# Mutations in a nanobody designed against a Lysobacter DUF2188 protein

The starting design was a nanobody modelled against the strands and adjoining loops of a DUF2188 domain-containing protein from Lysobacter. Nothing was tested at the bench: all structures and effects on binding were computed.

Target: MRRVTFYAMQVGDHWEVACSQRGIEPQRHEDRARALAAAQEGAQGLWARERIATAVVVSEDDGGWHQAATYGDLLDF

Starting nanobody: QVQLQESGGGLVQAGGSLRLSCAVSGIISSIEPIYWYRQAPGKQRELVAIIFAFGLLIYADSAKGRFTISRDNTKNTVYLQMDNLKPEDTAVYYCNAFALNRNYWGQGTQVTVSS

Backbone model:
Amino acid sequence: MRRVTFYAMQVGDHWEVACSQRGIEPQRHEDRARALAAAQEGAQGLWARERIATAVVVSEDDGGWHQAATYGDLLDF
Amino acid sequence: QVQLQESGGGLVQAGGSLRLSCAVSGIISSIEPIYWYRQAPGKQRELVAIIFAFGLLIYADSAKGRFTISRDNTKNTVYLQMDNLKPEDTAVYYCNAFALNRNYWGQGTQVTVSS
Repeated sequence: MRRVTFYAMQVGDHWEVACSQRGIEPQRHEDRARALAAAQEGAQGLWARERIATAVVVSEDDGGWHQAATYGDLLDF
Repeated sequence: QVQLQESGGGLVQAGGSLRLSCAVSGIISSIEPIYWYRQAPGKQRELVAIIFAFGLLIYADSAKGRFTISRDNTKNTVYLQMDNLKPEDTAVYYCNAFALNRNYWGQGTQVTVSS
């Protein structure tokens, strides 16, 4: 089982939020704080509405990523 | 465990093309996004392109219109086709995956574009 992941990422001089679920278009944001907040709202909302476990992953300044939040538990099978 | 191996770098004249490969092994290779970064001497690594498992593509502005990211799931390989290369594209190119709360990086492949 996998979380649907929202990515808050720096792309050049702006930030974008993208999602690992089909049908959600990337959203442009002017800074990290706005991108992170939008990713968290998306992830939390998807859990609340659909009971789909989610995560937020954020880009690092020098490349790479870290997981900033999760919503909902994965069932252990 | 995830392992990434880049290949395909080299020396090319401006205006030329190269195709980089990122061979991905491990239990998450087909469902995680794969990222290309590059790092020029004295600079931070910067994002070049992303390919998500279901096909969403994201490009940095410097790559749009010249670079194409793609995936061959039968070979667990992600490609970066680089066309109309410029001297400013000279860098070590890295592929990256984030899985199991860990970053995985290849060792990099050098791309050098001469004028």

With each chain numbered sequentially, CDR1 met target Arg2, Tyr7 and Trp65, while CDR2 covered target Tyr7, Met9 and parts of the stretch from Ala18 to Pro26. CDR3 gathered around target Trp65, and the framework lay against target Asp62 to Gly64. Each design was compared with the template, the best design up to that point.

## Ile28 to Val

Ile28 in CDR1, which had no lasting contact with the target, was shortened to Val. The predicted effect was neutral, and the template was kept. Val was equally unengaged, which probably explains the indifference.

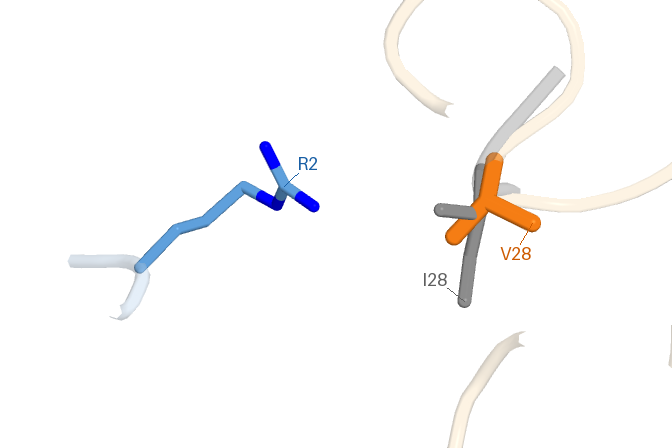
Ile28 to Val near target Arg2, with the old side chain gray, the new one orange and target residues blue. In every panel, a dashed line is a polar contact in that particular model; some don't hold up in repeat predictions, and the text doesn't count them.

## Phe52 to Tyr and Phe54 to Leu

In CDR2, Phe52, against target Tyr7 and Ala18, became Tyr, and Phe54, against target Ser20 and Arg22, became Leu. The design ranked far lower. It could not be placed reliably on the target, leaving no contacts to interpret.

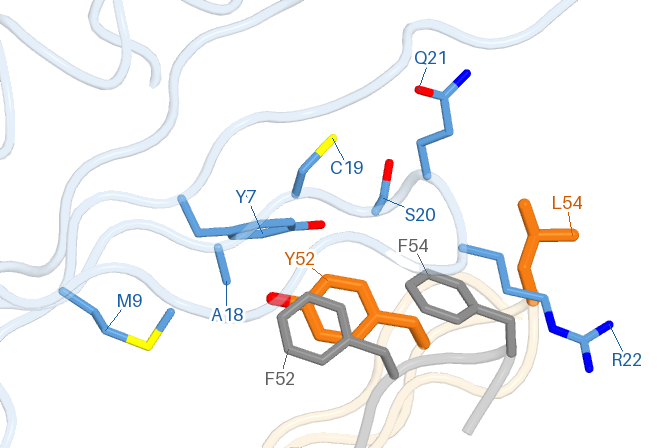
Phe52 to Tyr and Phe54 to Leu, with target Tyr7, Ala18 and Arg22.

## Phe54 to Arg and Leu56 to Ile

Arg replaced Phe54 beside target Ser20 and Arg22, and Ile replaced Leu56 on target Pro26. The pair was computed to be unfavorable. Ile56 still met target Pro26, but Arg54 touched only target Arg22. Reduced packing may have contributed, although neither mutation was isolated.

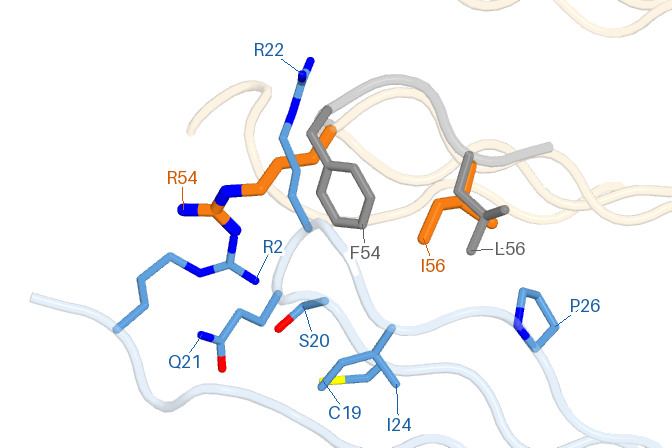
Phe54 to Arg and Leu56 to Ile, with target Ser20, Arg22 and Pro26.

## Phe98 to Leu

Phe98 in CDR3, spanning target Val57, Trp65 and His66, became Leu. This was predicted to diminish binding. Leu reached only target Trp65, suggesting that the patch needed the breadth of a ring.

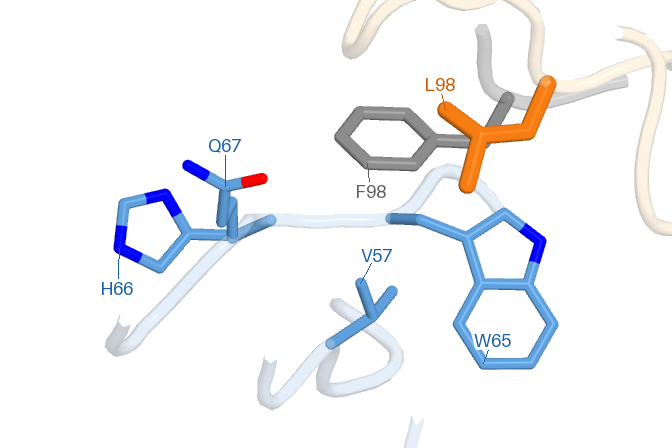
Phe98 to Leu, with target Val57, Trp65 and His66.

## Phe52 to Tyr

Phe52, resting on target Tyr7 and Ala18, was now changed to Tyr alone. The predicted effect was strongly negative. Again no reliable placement emerged, so the added hydroxyl sufficed to unsettle the modelled complex.

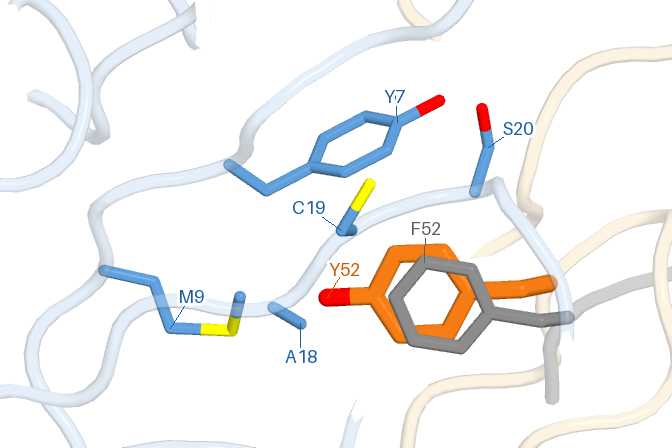
Phe52 to Tyr, with target Tyr7, Met9 and Ala18.

## Tyr35 to Phe and Phe54 to Asn

Tyr35 in CDR1, on target Trp65, became Phe, while Phe54, on target Ser20 and Arg22, became Asn. The design ranked higher and became the template. Phe35 touched target Tyr7 as well as Trp65, and Asn54 hydrogen-bonded to the backbone of target Arg22. Either the aromatic packing or the polar bond could have accounted for the gain.

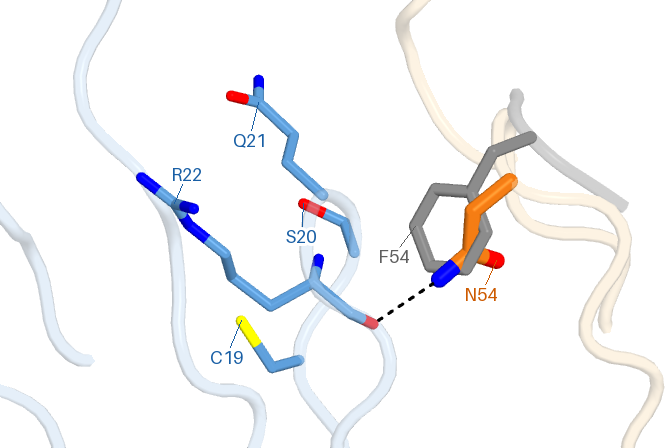
Phe54 to Asn, with target Cys19 to Arg22.

## Leu56 to His and Asn96 to Arg

His replaced Leu56 on target Pro26, and Arg replaced Asn96 of CDR3, which hydrogen-bonded to target Trp65. The result was a much poorer predicted binder. His56 only grazed target Pro26. Arg96 lay against target Gly64 and Trp65 and bonded instead to the Gly63 backbone, while framework Tyr37 lost its contacts there, perhaps crowded out by the long side chain.

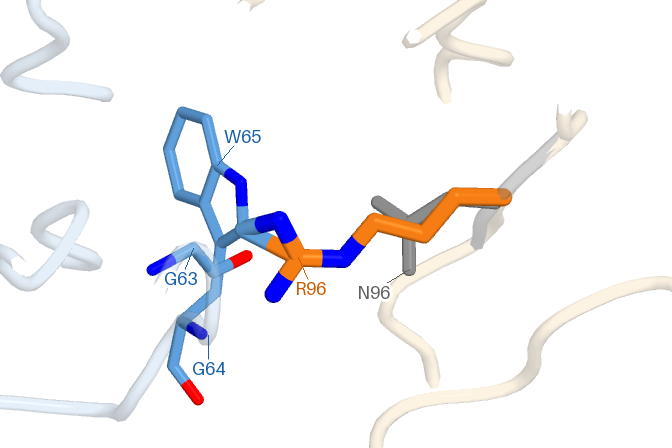
Asn96 to Arg, with target Gly63, Gly64 and Trp65.

## Ser29 to Gln and Asn103 to Met

Ser29 in CDR1, which brushed target Arg2, became Gln. Asn103 in CDR3, which met target Gly64 and bonded to the Trp65 backbone, became Met. Together they were computed to be highly unfavorable. Gln29 made a backbone hydrogen bond to target Arg2, but Met103 merely leaned on target Trp65. Losing the amide's hydrogen bond was a plausible cause.

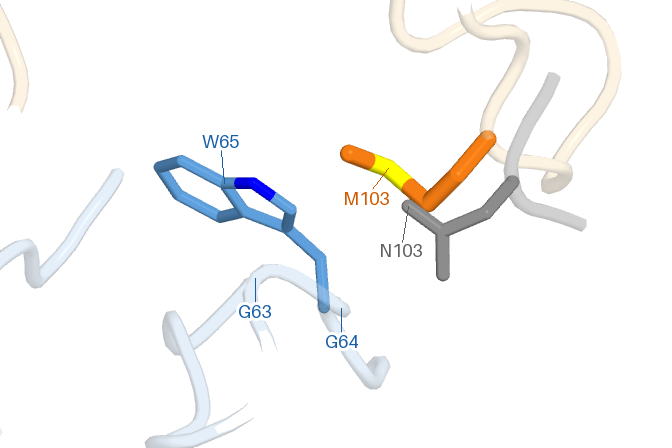
Asn103 to Met, with target Gly64 and Trp65.

## Phe52 to Tyr alongside Phe35 and Asn54

Tyr again replaced Phe52, which in this template touched target Tyr7, Ala18 and Ser20. The design ranked far lower. Tyr kept the same neighbors, and although binder Tyr37 lost its bond to target Gly64, the contacts hardly explained so large a drop. Burying a hydroxyl without a partner may have been costly.

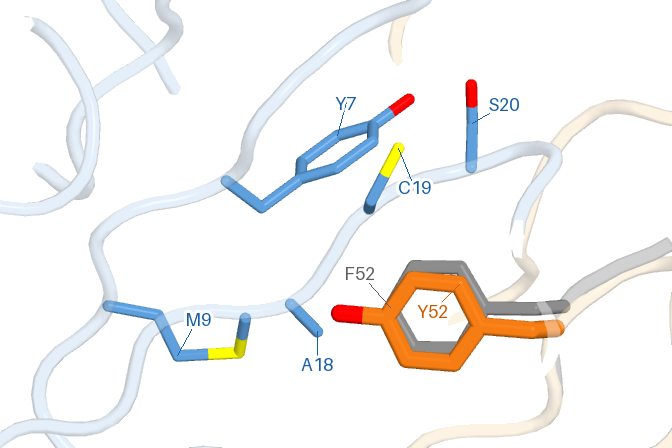
Phe52 to Tyr, with target Tyr7, Ala18 and Ser20.

## Phe52 to Val

The same Phe52, on target Tyr7, Ala18 and Ser20, was reduced to Val. The predicted effect was negative. Val retained only target Ser20, apparently being too short to reach the strands.

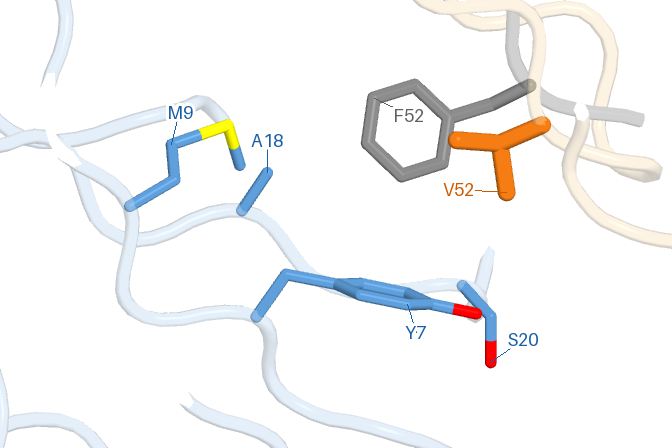
Phe52 to Val, with target Tyr7, Ala18 and Ser20.

## Ile31 to Val

Ile31 in CDR1, in marginal contact with target Arg2, became Val. The ranking was essentially unchanged, and the template stood. Val settled against that arginine, so the extra methyl group seemed dispensable.

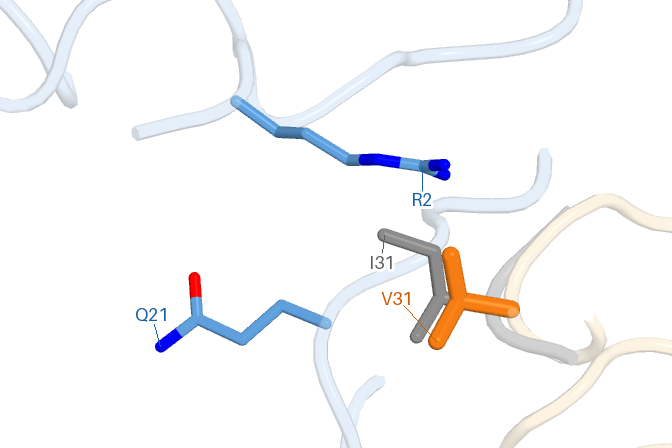
Ile31 to Val, with target Arg2 and Gln21.

## Ile27 to Arg and Phe98 to Ile

Ile27 in CDR1, without a stable target contact, became Arg, and Phe98, on target Val57, Trp65 and His66, became Ile. This was predicted to diminish binding greatly. Arg27 found no partner, and Ile98 kept only target Trp65. The resemblance to Leu98 pointed toward the missing ring, without excluding a cost from Arg27.

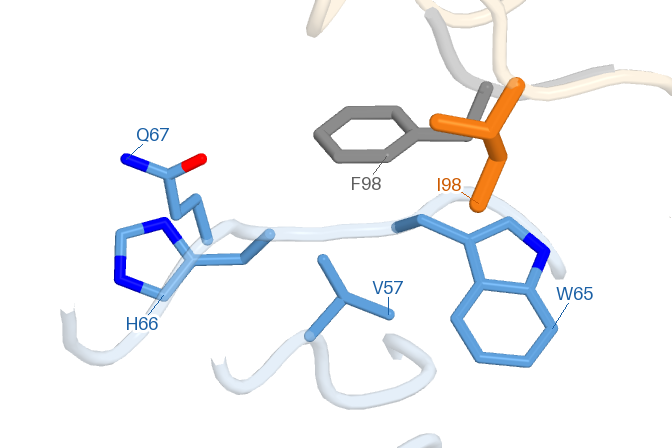
Phe98 to Ile, with target Val57, Trp65 and His66.

## Asn54 to Phe

Asn54, bonded to the backbone of target Arg22, was returned to Phe. The mutation was predicted to boost binding and was carried forward. The ring covered target Ser20, Gln21 and Arg22, and the framework regained contact with target Asp62. Only Phe35 now differed from the start, implying that the earlier gain had come from Tyr35 to Phe.

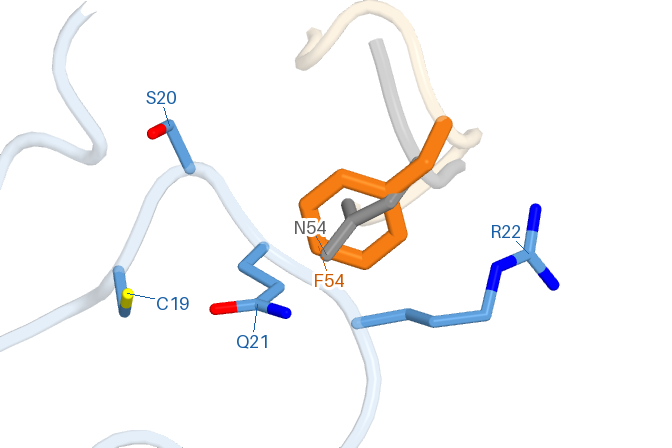
Asn54 to Phe, with target Ser20, Gln21 and Arg22.

## Phe52 to Ile and Phe54 to Ile

Ile replaced both Phe52, on target Tyr7, Ala18 and Ser20, and Phe54, on target Ser20 to Arg22. The design was a poorer predicted binder. Ile52 lost target Ala18 and Ile54 held no persistent contact, suggesting that hydrophobicity without reach was insufficient.

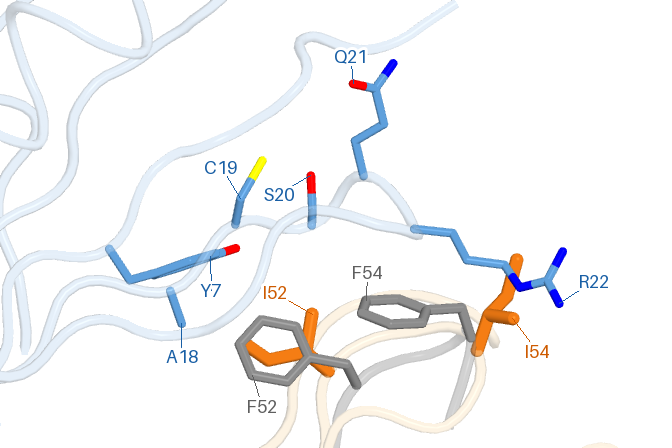
Phe52 to Ile and Phe54 to Ile, with target Tyr7, Ala18 and Arg22.

## Phe35 to Ile and Phe54 to Arg

Phe35, touching target Tyr7 and Trp65, became Ile, and Phe54, along target Ser20 to Arg22, became Arg. The pair was computed to be favorable and entered the template. Ile35 kept target Trp65, which binder Ile50 now also touched. Arg54 lay along target Gln21 and Arg22 and hydrogen-bonded to the backbones of Cys19, Gln21 and Ile24. Guanidinium suits backbone carbonyls, but Arg54 had made no such bonds alongside Tyr35 and Ile56, so any benefit probably depended on context.

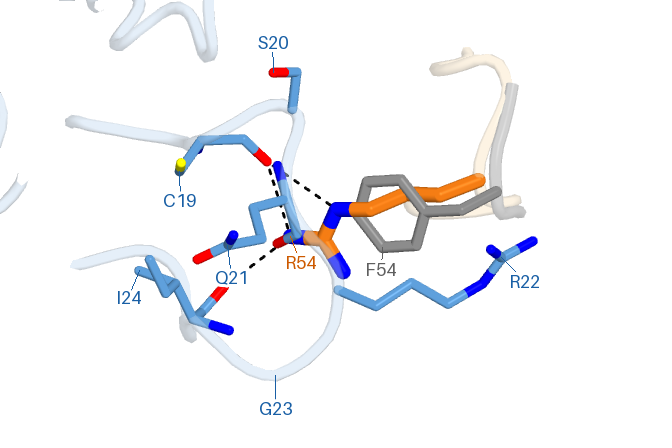
Phe54 to Arg, with target Cys19 to Ile24.

## Pro33 to His and Arg54 to Asn

His replaced Pro33 of CDR1 on target Tyr7, and Asn replaced Arg54, which bonded to target Cys19, Gln21 and Ile24. The design ranked lower. His33 touched target Tyr7 and Trp65, Asn54 bonded only to the target Ser20 backbone, and binder Glu32 lost its salt bridge to target Arg2. The polar losses may have outweighed the new contacts.

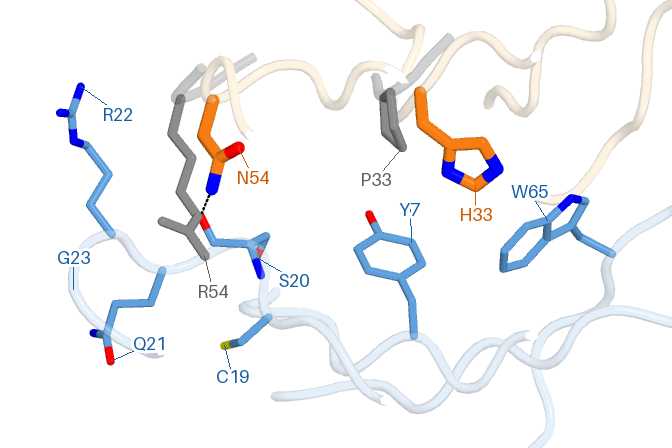
Pro33 to His and Arg54 to Asn, with target Tyr7, Ser20 and Trp65.

## The final design: Tyr35 to Ile and Phe54 to Arg

The best design carried Ile35 and Arg54 and ranked far higher than the start.

Final nanobody: QVQLQESGGGLVQAGGSLRLSCAVSGIISSIEPIIWYRQAPGKQRELVAIIFARGLLIYADSAKGRFTISRDNTKNTVYLQMDNLKPEDTAVYYCNAFALNRNYWGQGTQVTVSS

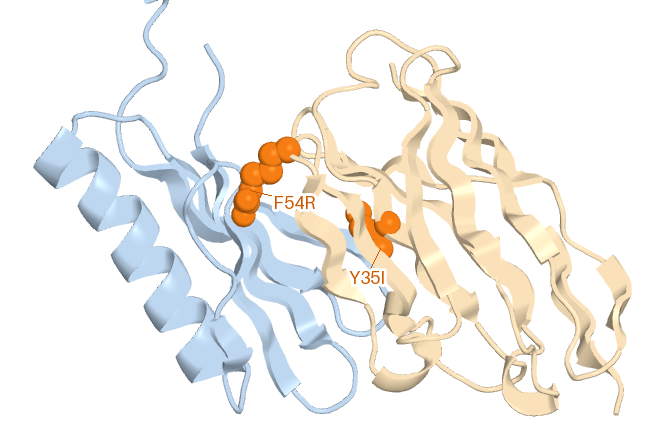
The final complex, with the target pale blue, the binder pale orange and the mutated Ile35 and Arg54 side chains as orange spheres.

The predictions favored a binder with Phe52 on target Tyr7 and Ala18, and Phe98 across target Val57, Trp65 and His66. Around target Trp65 they preferred a nonpolar Phe or Ile at binder position 35 and, on the evidence of paired mutations, the small hydrogen-bonding amides Asn96 and Asn103. Binder position 54 did best with a side chain long enough to engage the target's Ser20 to Ile24 loop, either Phe or, together with Ile35, Arg. The predictions argued against aliphatic replacements for Phe52 or Phe98, against longer side chains at 96 and 103, and most consistently against Tyr at 52.